# Reading the interface of a minibinder for a molybdopterin-binding domain protein

The target is an oxidoreductase molybdopterin-binding domain-containing protein from Spirochaetota, and the sequence shown may be just one domain of it.

Target sequence: MYGQEYVSNSIAVHGEVATPRTFSYVELLTRPQVTVEGYVKLCGSGKVKDVPRTISGVLLRDLLDEARIWLDEHEGPNLTYVVATGKDGYKALFSWHELFNSPAGEGVIVALTKDGAPLGMDEGRLCLVSTRDERPGPRRIRYLSSVEVRRI

The binder has 63 residues, with two helices joined by a loop.

Starting binder: SQLEILEKPIEAIGAQVREYERKEREEGSKFKKKDIKAYIKLIKSDLAELKKLYKQQEEKDAQ

Modelled complex:
Amino acid sequence: MYGQEYVSNSIAVHGEVATPRTFSYVELLTRPQVTVEGYVKLCGSGKVKDVPRTISGVLLRDLLDEARIWLDEHEGPNLTYVVATGKDGYKALFSWHELFNSPAGEGVIVALTKDGAPLGMDEGRLCLVSTRDERPGPRRIRYLSSVEVRRI
Amino acid sequence: SQLEILEKPIEAIGAQVREYERKEREEGSKFKKKDIKAYIKLIKSDLAELKKLYKQQEEKDAQ
Repeated sequence: MYGQEYVSNSIAVHGEVATPRTFSYVELLTRPQVTVEGYVKLCGSGKVKDVPRTISGVLLRDLLDEARIWLDEHEGPNLTYVVATGKDGYKALFSWHELFNSPAGEGVIVALTKDGAPLGMDEGRLCLVSTRDERPGPRRIRYLSSVEVRRI
Repeated sequence: SQLEILEKPIEAIGAQVREYERKEREEGSKFKKKDIKAYIKLIKSDLAELKKLYKQQEEKDAQ
């Protein structure tokens, strides 16, 4: 179990955006949230890591919309991706199309609650989950602290 | 409403305090002093952000 110094209290959205933003934990709680029932944490091998949970949180694409990803040509979306990073250094990558032009993006959530309670300290209060992945474990980011928009 | 925007943050801060108190009671000697200090700092940060949010709502209401 990681110590409390890994617990994230805000998310910096930065990179190829017009309006970089830092969203505090408290601010995120005031934002519209989605709820996903029956979320099962499956690792890359398919091993069940936890019982099914009800997850609530803020859509990652809504935070990106507020930061305003800079796209100046119709090929920009094809070359744009997002790197989410936790305070432990773990990273996951999402294409613009996954987030904004696919059913997958409807399930990429900055999780704030699990079964009606705040996330545990071992999850760092802010956890990115990609709930529509067949195996969501590999793109689960504990202690989420940074969301960087990049261009190829 | 202004009160509704504050409800979830207040509930979340309260739930964090209750979870901390529960862990102290049930797992006491497992917590290290640095973990307790970090948790207190986190709750203080949450309260500072809540005050900021409340002040912003007061300013909007005064306009």

The site combines a helical patch of the target (V26, L29, T30), a stretch near its N-terminus (Q4, V7), and a mostly loop region bearing P118, M121 and R125. Initially, binder helix 1 lies against target L29, T30 and P118, while helix 2 runs from target Q4 past M121 and R125 to V26.

All structures and outcomes here are computed by prediction, not measured in an assay. Each variant is built on, and compared with, the best binder so far, called the working design. Substitutions always refer to the binder.

## 1. I5V+K8R+E49S

This variant is predicted to engage the target about as strongly as the starting design. In helix 1, valine keeps position 5 against target T30, and R8 adds a hydrogen bond to the backbone of target L29. In helix 2, the short S49 still touches target V26 but loses glutamate's hydrogen bond to target S24. Gain and loss may cancel, and nothing is carried forward.

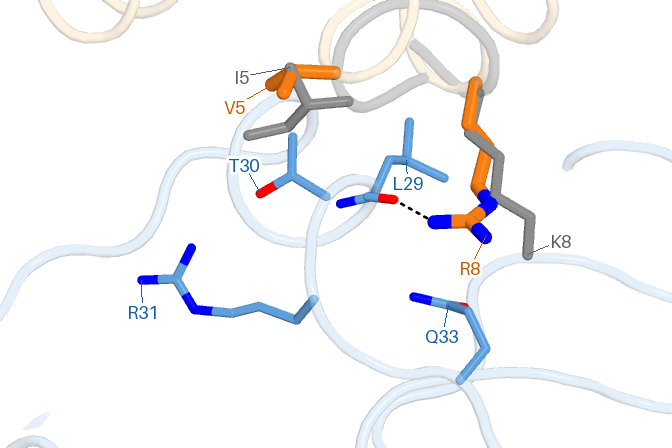
K8R and I5V near target L29, T30, R31 and Q33, with old side chains gray, new ones orange and target residues blue. Each close-up shows one of several predicted models, with close polar atoms joined by dashes; the text goes by what most predictions agree on, which may be fewer bonds.

## 2. I5R

Carrying I5R, the binder is essentially unchanged in predicted binding. Isoleucine rests against target T30, whereas arginine only grazes it, suggesting that this contact contributes little. I5 stays.

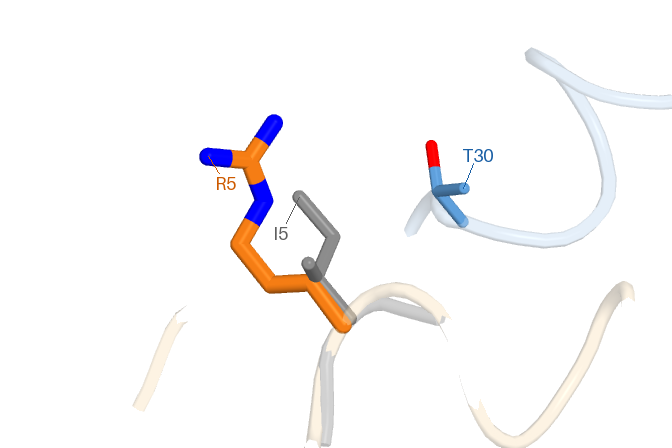
I5R beside target T30.

## 3. L42Y

On this prediction, L42Y would make binding no different. In helix 2, leucine contacts target V7, M121 and R125. Tyrosine trades R125 for target N9 and hydrogen-bonds to the backbone of target Q4, while binder Q16 leaves target P118. The larger ring seems to redistribute contacts without net benefit and is not kept.

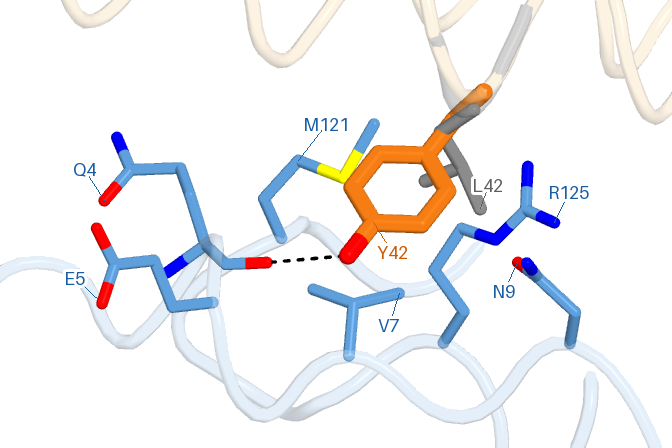
L42Y among target Q4, E5, V7, N9, M121 and R125.

## 4. Q16E

When Q16E is introduced, the modelled complex is far tighter. This helix 1 position keeps its contact with target P118, and the new carboxylate forms a salt bridge with target R125. The pose also shifts, bringing binder Y20, F31 and D35 against target M121.

Glutamate is about the size of glutamine, so charge probably drives the change, although the benefit may come as much from the new pose as from the salt bridge. This variant becomes the working design.

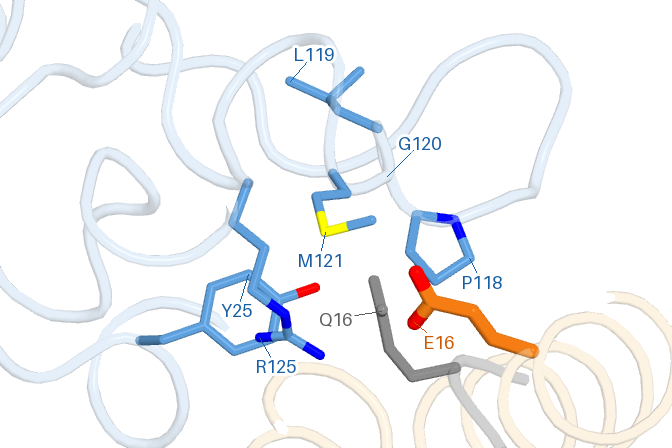
Q16E with target Y25, P118, L119, G120, M121 and R125.

## 5. K32M

The K32M variant is predicted to engage the target far less strongly than the working design. Neither lysine nor methionine at this loop position touches the target steadily, so direct contacts do not explain the result. The pose shifts: binder E16 leaves target P118, and binder Y20 and F31 leave target M121, which binder L42 now meets. The effect may be indirect, and K32 stays.

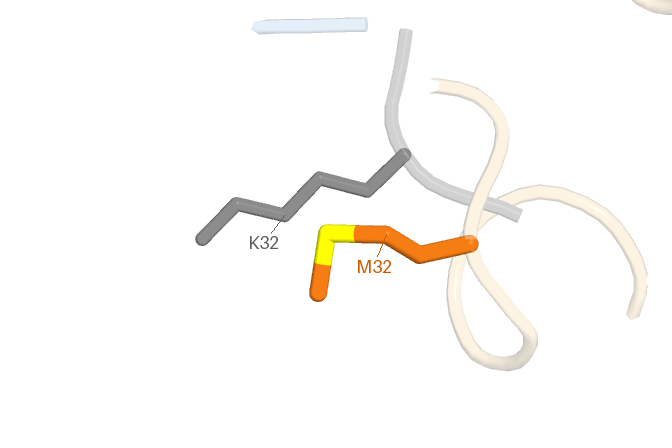
K32M, with the old binder laid onto the new pose and no target residue close enough to draw.

## 6. P9A+I43L+L53K

With these substitutions, predicted binding is about unchanged. In helix 1, alanine only brushes target L29, where proline sat firmly. In helix 2, L43 loses isoleucine's contact with target R125, while K53 settles against target V26, which leucine hardly reached.

Binder Q2 and L6 gain target T30, and binder I13 gains target Y25, perhaps offsetting losses that include the salt bridge from binder E16. The set is not adopted.

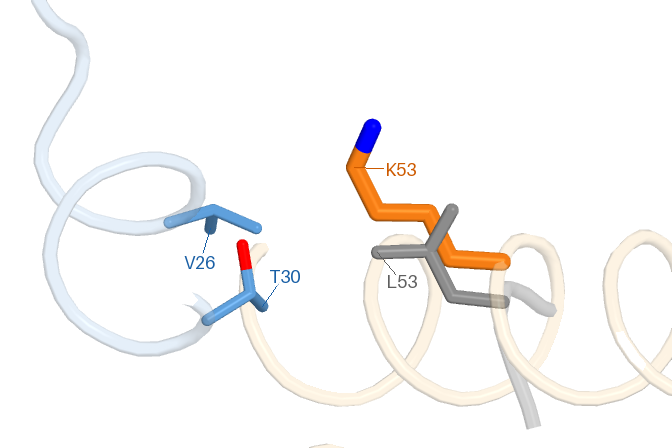
L53K near target V26 and T30.

## 7. I43L

On this prediction, I43L alone would leave binding much the same. Moving the side chain's branch point again removes the contact with target R125. The E16 salt bridge goes too, as does binder F31's contact with target M121, while binder I13 gains target Y25, L29 and P118. Nonpolar contact along helix 1 may be compensating. The working design keeps I43.

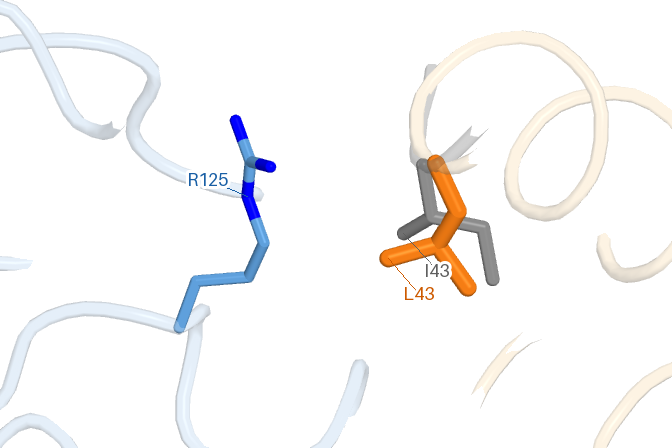
I43L beside target R125.

## 8. I5R

When I5R is introduced into the design carrying E16, the modelled complex is about as tight as before. Isoleucine now only skims target L29 and T30, and arginine skims T30, so there seems little to lose. I5 is retained.

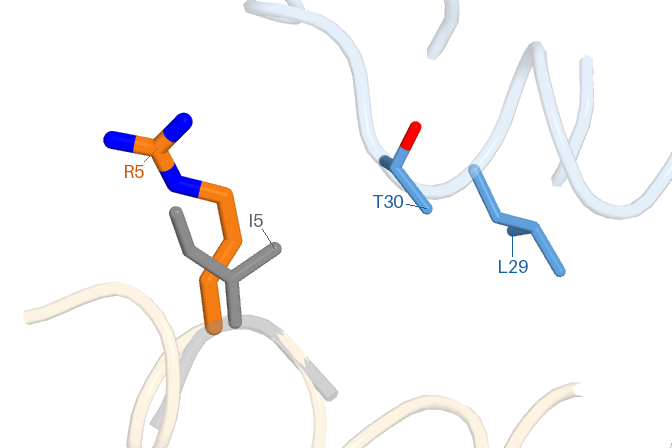
I5R near target L29 and T30.

## 9. A12I+E16S+F31W

This variant is predicted to engage the target far less strongly than the working design. In helix 1, I12 extends alanine's contact with target P118 to Y25, L29 and T113. S16, however, loses the salt bridge to target R125 and scarcely reaches P118. In the loop, tryptophan keeps target M121 but loses phenylalanine's contacts with M1 and D122, and binder D35 loses its hydrogen bond to target Q4.

Removing glutamate is a plausible cause, given variant 4, but no substitution is isolated here. None is kept.

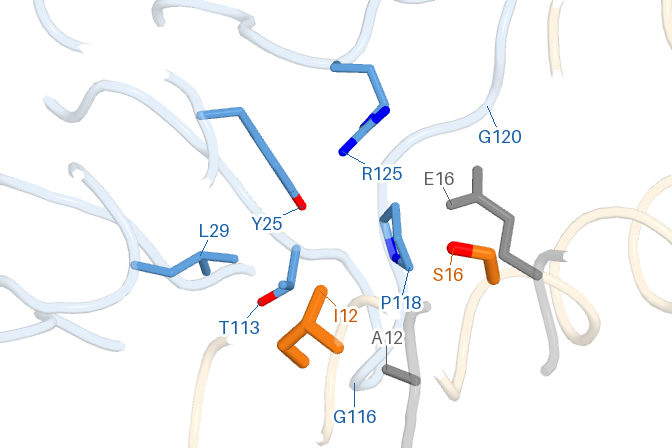
A12I and E16S with target Y25, L29, T113, G116, P118, G120 and R125.

## 10. I5N+A38Y+L42N

Carrying these substitutions, the binder is greatly impaired in predicted binding. N5 sits against target T30. In helix 2, replacing the small A38 with tyrosine exchanges target Q4 for V7, G120 and M121, with hydrogen bonds to the backbone of target L119 and G120. Position 42 moves from target N9 to a hydrogen bond with R125.

Meanwhile, binder D35 loses target Q4 and binder P9 loses target L29. The bulky ring may displace helix 2, though the blame cannot be assigned. New hydrogen bonds need not improve an interface, and the set is discarded.

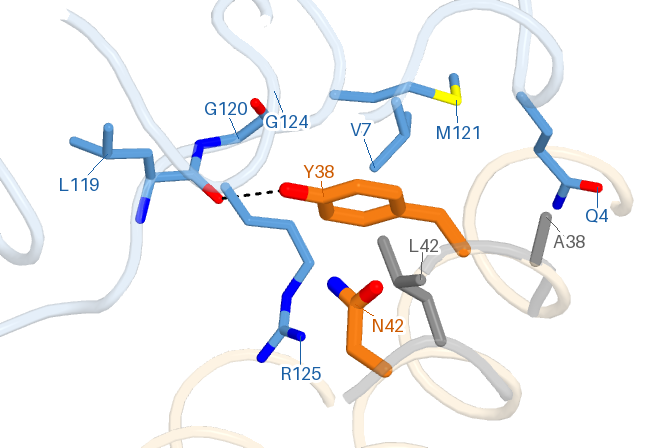
A38Y and L42N near target Q4, V7, L119, G120, M121, G124 and R125, with the old binder laid onto the new pose.

## 11. A12R+A38L+Y39L

On this prediction, the combination would make binding far weaker. The binder adopts a different pose. R12 hydrogen-bonds to target Q4 but lies near the like charge of target R125, and L38 moves from target Q4 to L29 and T113.

In helix 2, Y39 contacts target Q4, V7, G120, M121 and R125, hydrogen-bonding to the last; leucine merely grazes target V26 and L29. Losing the ring or enlarging position 38 could undermine the original pose. The working design stands.

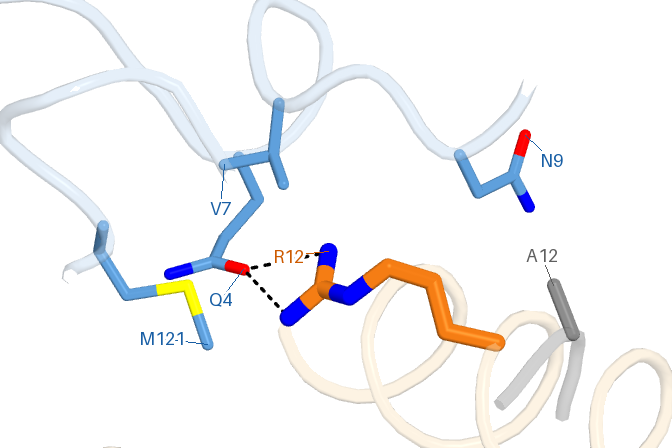
A12R near target Q4, V7, N9 and M121, with the old binder laid onto the new pose.

## 12. F31G+Y39F+D46A

When these substitutions are introduced, the modelled complex is about equally tight. F39 preserves tyrosine's packing without its hydrogen bond, suggesting that the ring matters more than the hydroxyl. G31 gives up the loop position's target contacts. In helix 2, A46 touches target Y25 in place of V26, losing a hydrogen bond to target N9 and a salt bridge to R125.

Those interactions appear dispensable in this combination, but without a gain it is not adopted.

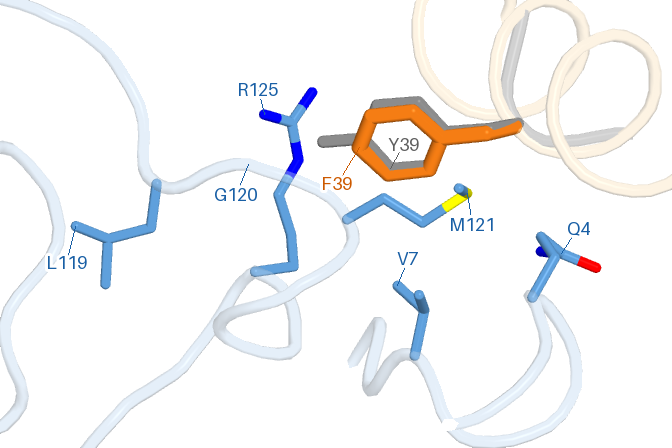
Y39F among target Q4, V7, L119, G120, M121 and R125.

## 13. P9A+A12L+L53I

This variant is predicted to engage the target more strongly than the working design. Leucine extends position 12 from target P118 to T113 and A117. A9 only brushes target L29, and I53, like leucine, hardly reaches target V26 and T30. Binder Q2 gains a hydrogen bond to the backbone of target T30, and binder I5 meets target R31 and P32. The E16 salt bridge disappears, as does binder Y39's contact with target Q4.

Leucine filling space beside the target loop is a reasonable explanation, but the substitutions are not separated. All three enter the working design.

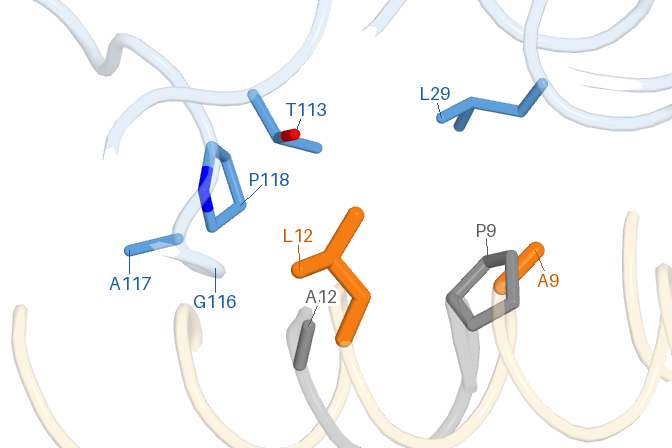
A12L and P9A with target L29, T113, G116, A117 and P118.

## 14. I13R+Y20R+F31V

Carrying these substitutions, the binder is severely impaired in predicted binding. In helix 1, R13 abandons isoleucine's contacts with target Y25 and L29 and only grazes P118. R20 loses tyrosine's packing and backbone hydrogen bond with target M121. V31 has no steady target contact, and binder L12 leaves target T113.

Since variant 12 tolerates glycine at 31, the arginines are likelier causes, as both put charge where nonpolar surfaces met. The set is dropped.

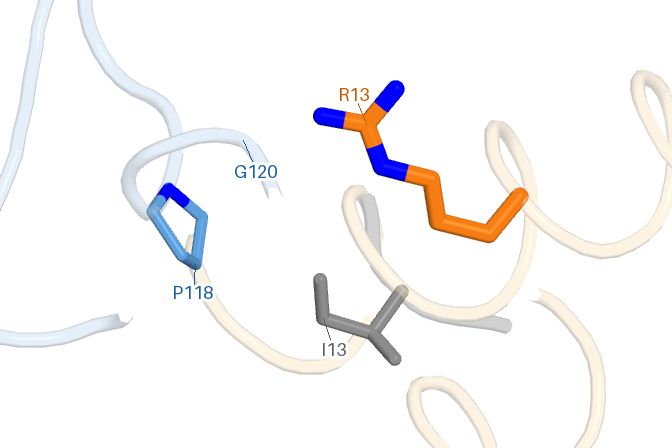
I13R near target P118 and G120, with the old binder laid onto the new pose.

## 15. L12R

On this prediction, L12R would make binding no different. Arginine keeps target T113 and P118 and exchanges A117 for a hydrogen bond to the backbone of target G116. Its long aliphatic stem probably stands in for leucine, so arginine here is not inherently harmful, despite variant 11. L12 stays.

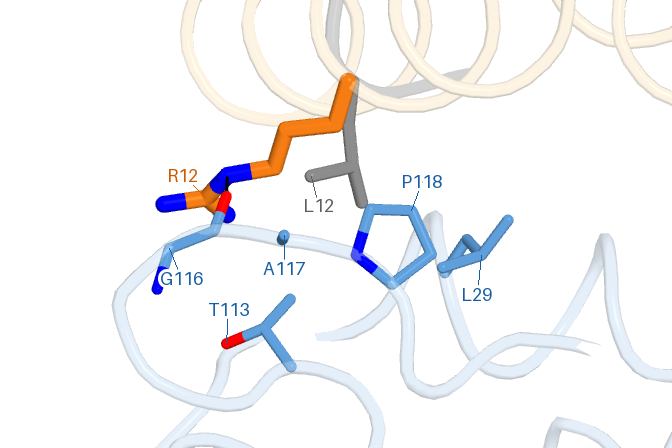
L12R with target L29, T113, G116, A117 and P118.

## 16. I5V

When I5V is introduced, the modelled complex is about as tight as before. The shorter valine keeps target T30 but loses R31 and P32. Binder Q2 and L6 leave target T30, while binder A9 gains target L29. This end of helix 1 again seems tolerant, and I5 remains.

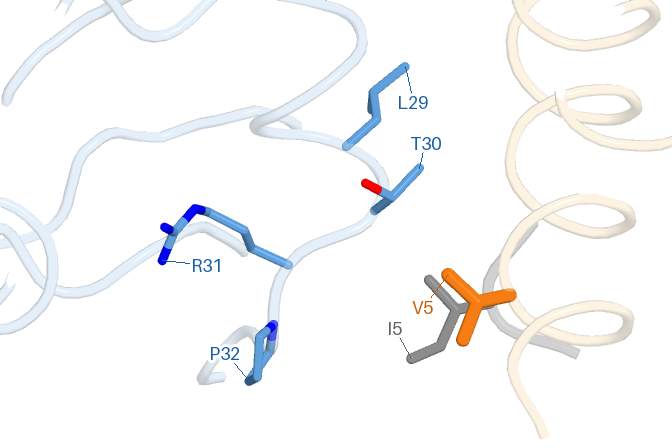
I5V beside target L29, T30, R31 and P32.

## What this target wants from a binder

The best design is variant 13, carrying P9A+A12L+Q16E+L53I. Its predicted binding is far stronger than the starting design's, and its interface is modelled with confidence.

Final binder: SQLEILEKAIELIGAEVREYERKEREEGSKFKKKDIKAYIKLIKSDLAELKKIYKQQEEKDAQ

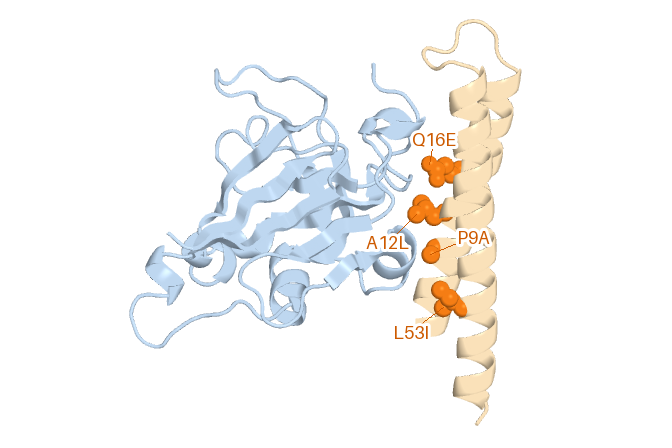
The final complex, with the target pale blue, the binder pale orange and side chains that differ from the start as orange spheres.

On helix 1, the predictions favor glutamate at 16, beside target P118. It gives the clearest single gain, although its salt bridge is absent from the final model. They also favor leucine or arginine at 12 against target T113 and P118, nonpolar I13 against target Y25 and L29, and aromatic Y20 against target M121, though 13 and 20 are only changed together.

On helix 2, the predictions favor an aromatic ring at 39, contacting target V7, G120, M121 and R125, and a small residue at 38 beside target Q4, where binder D35 also hydrogen-bonds. The evidence for 38 and 39 comes from combined substitutions. Position 5 accepts varied side chains.

The changes to avoid, on these predictions, are K32M and the combinations that remove E16, enlarge A38, or place arginines at 13 and 20. Extra contacts alone are a poor guide, because several variants gain them locally while losing others elsewhere.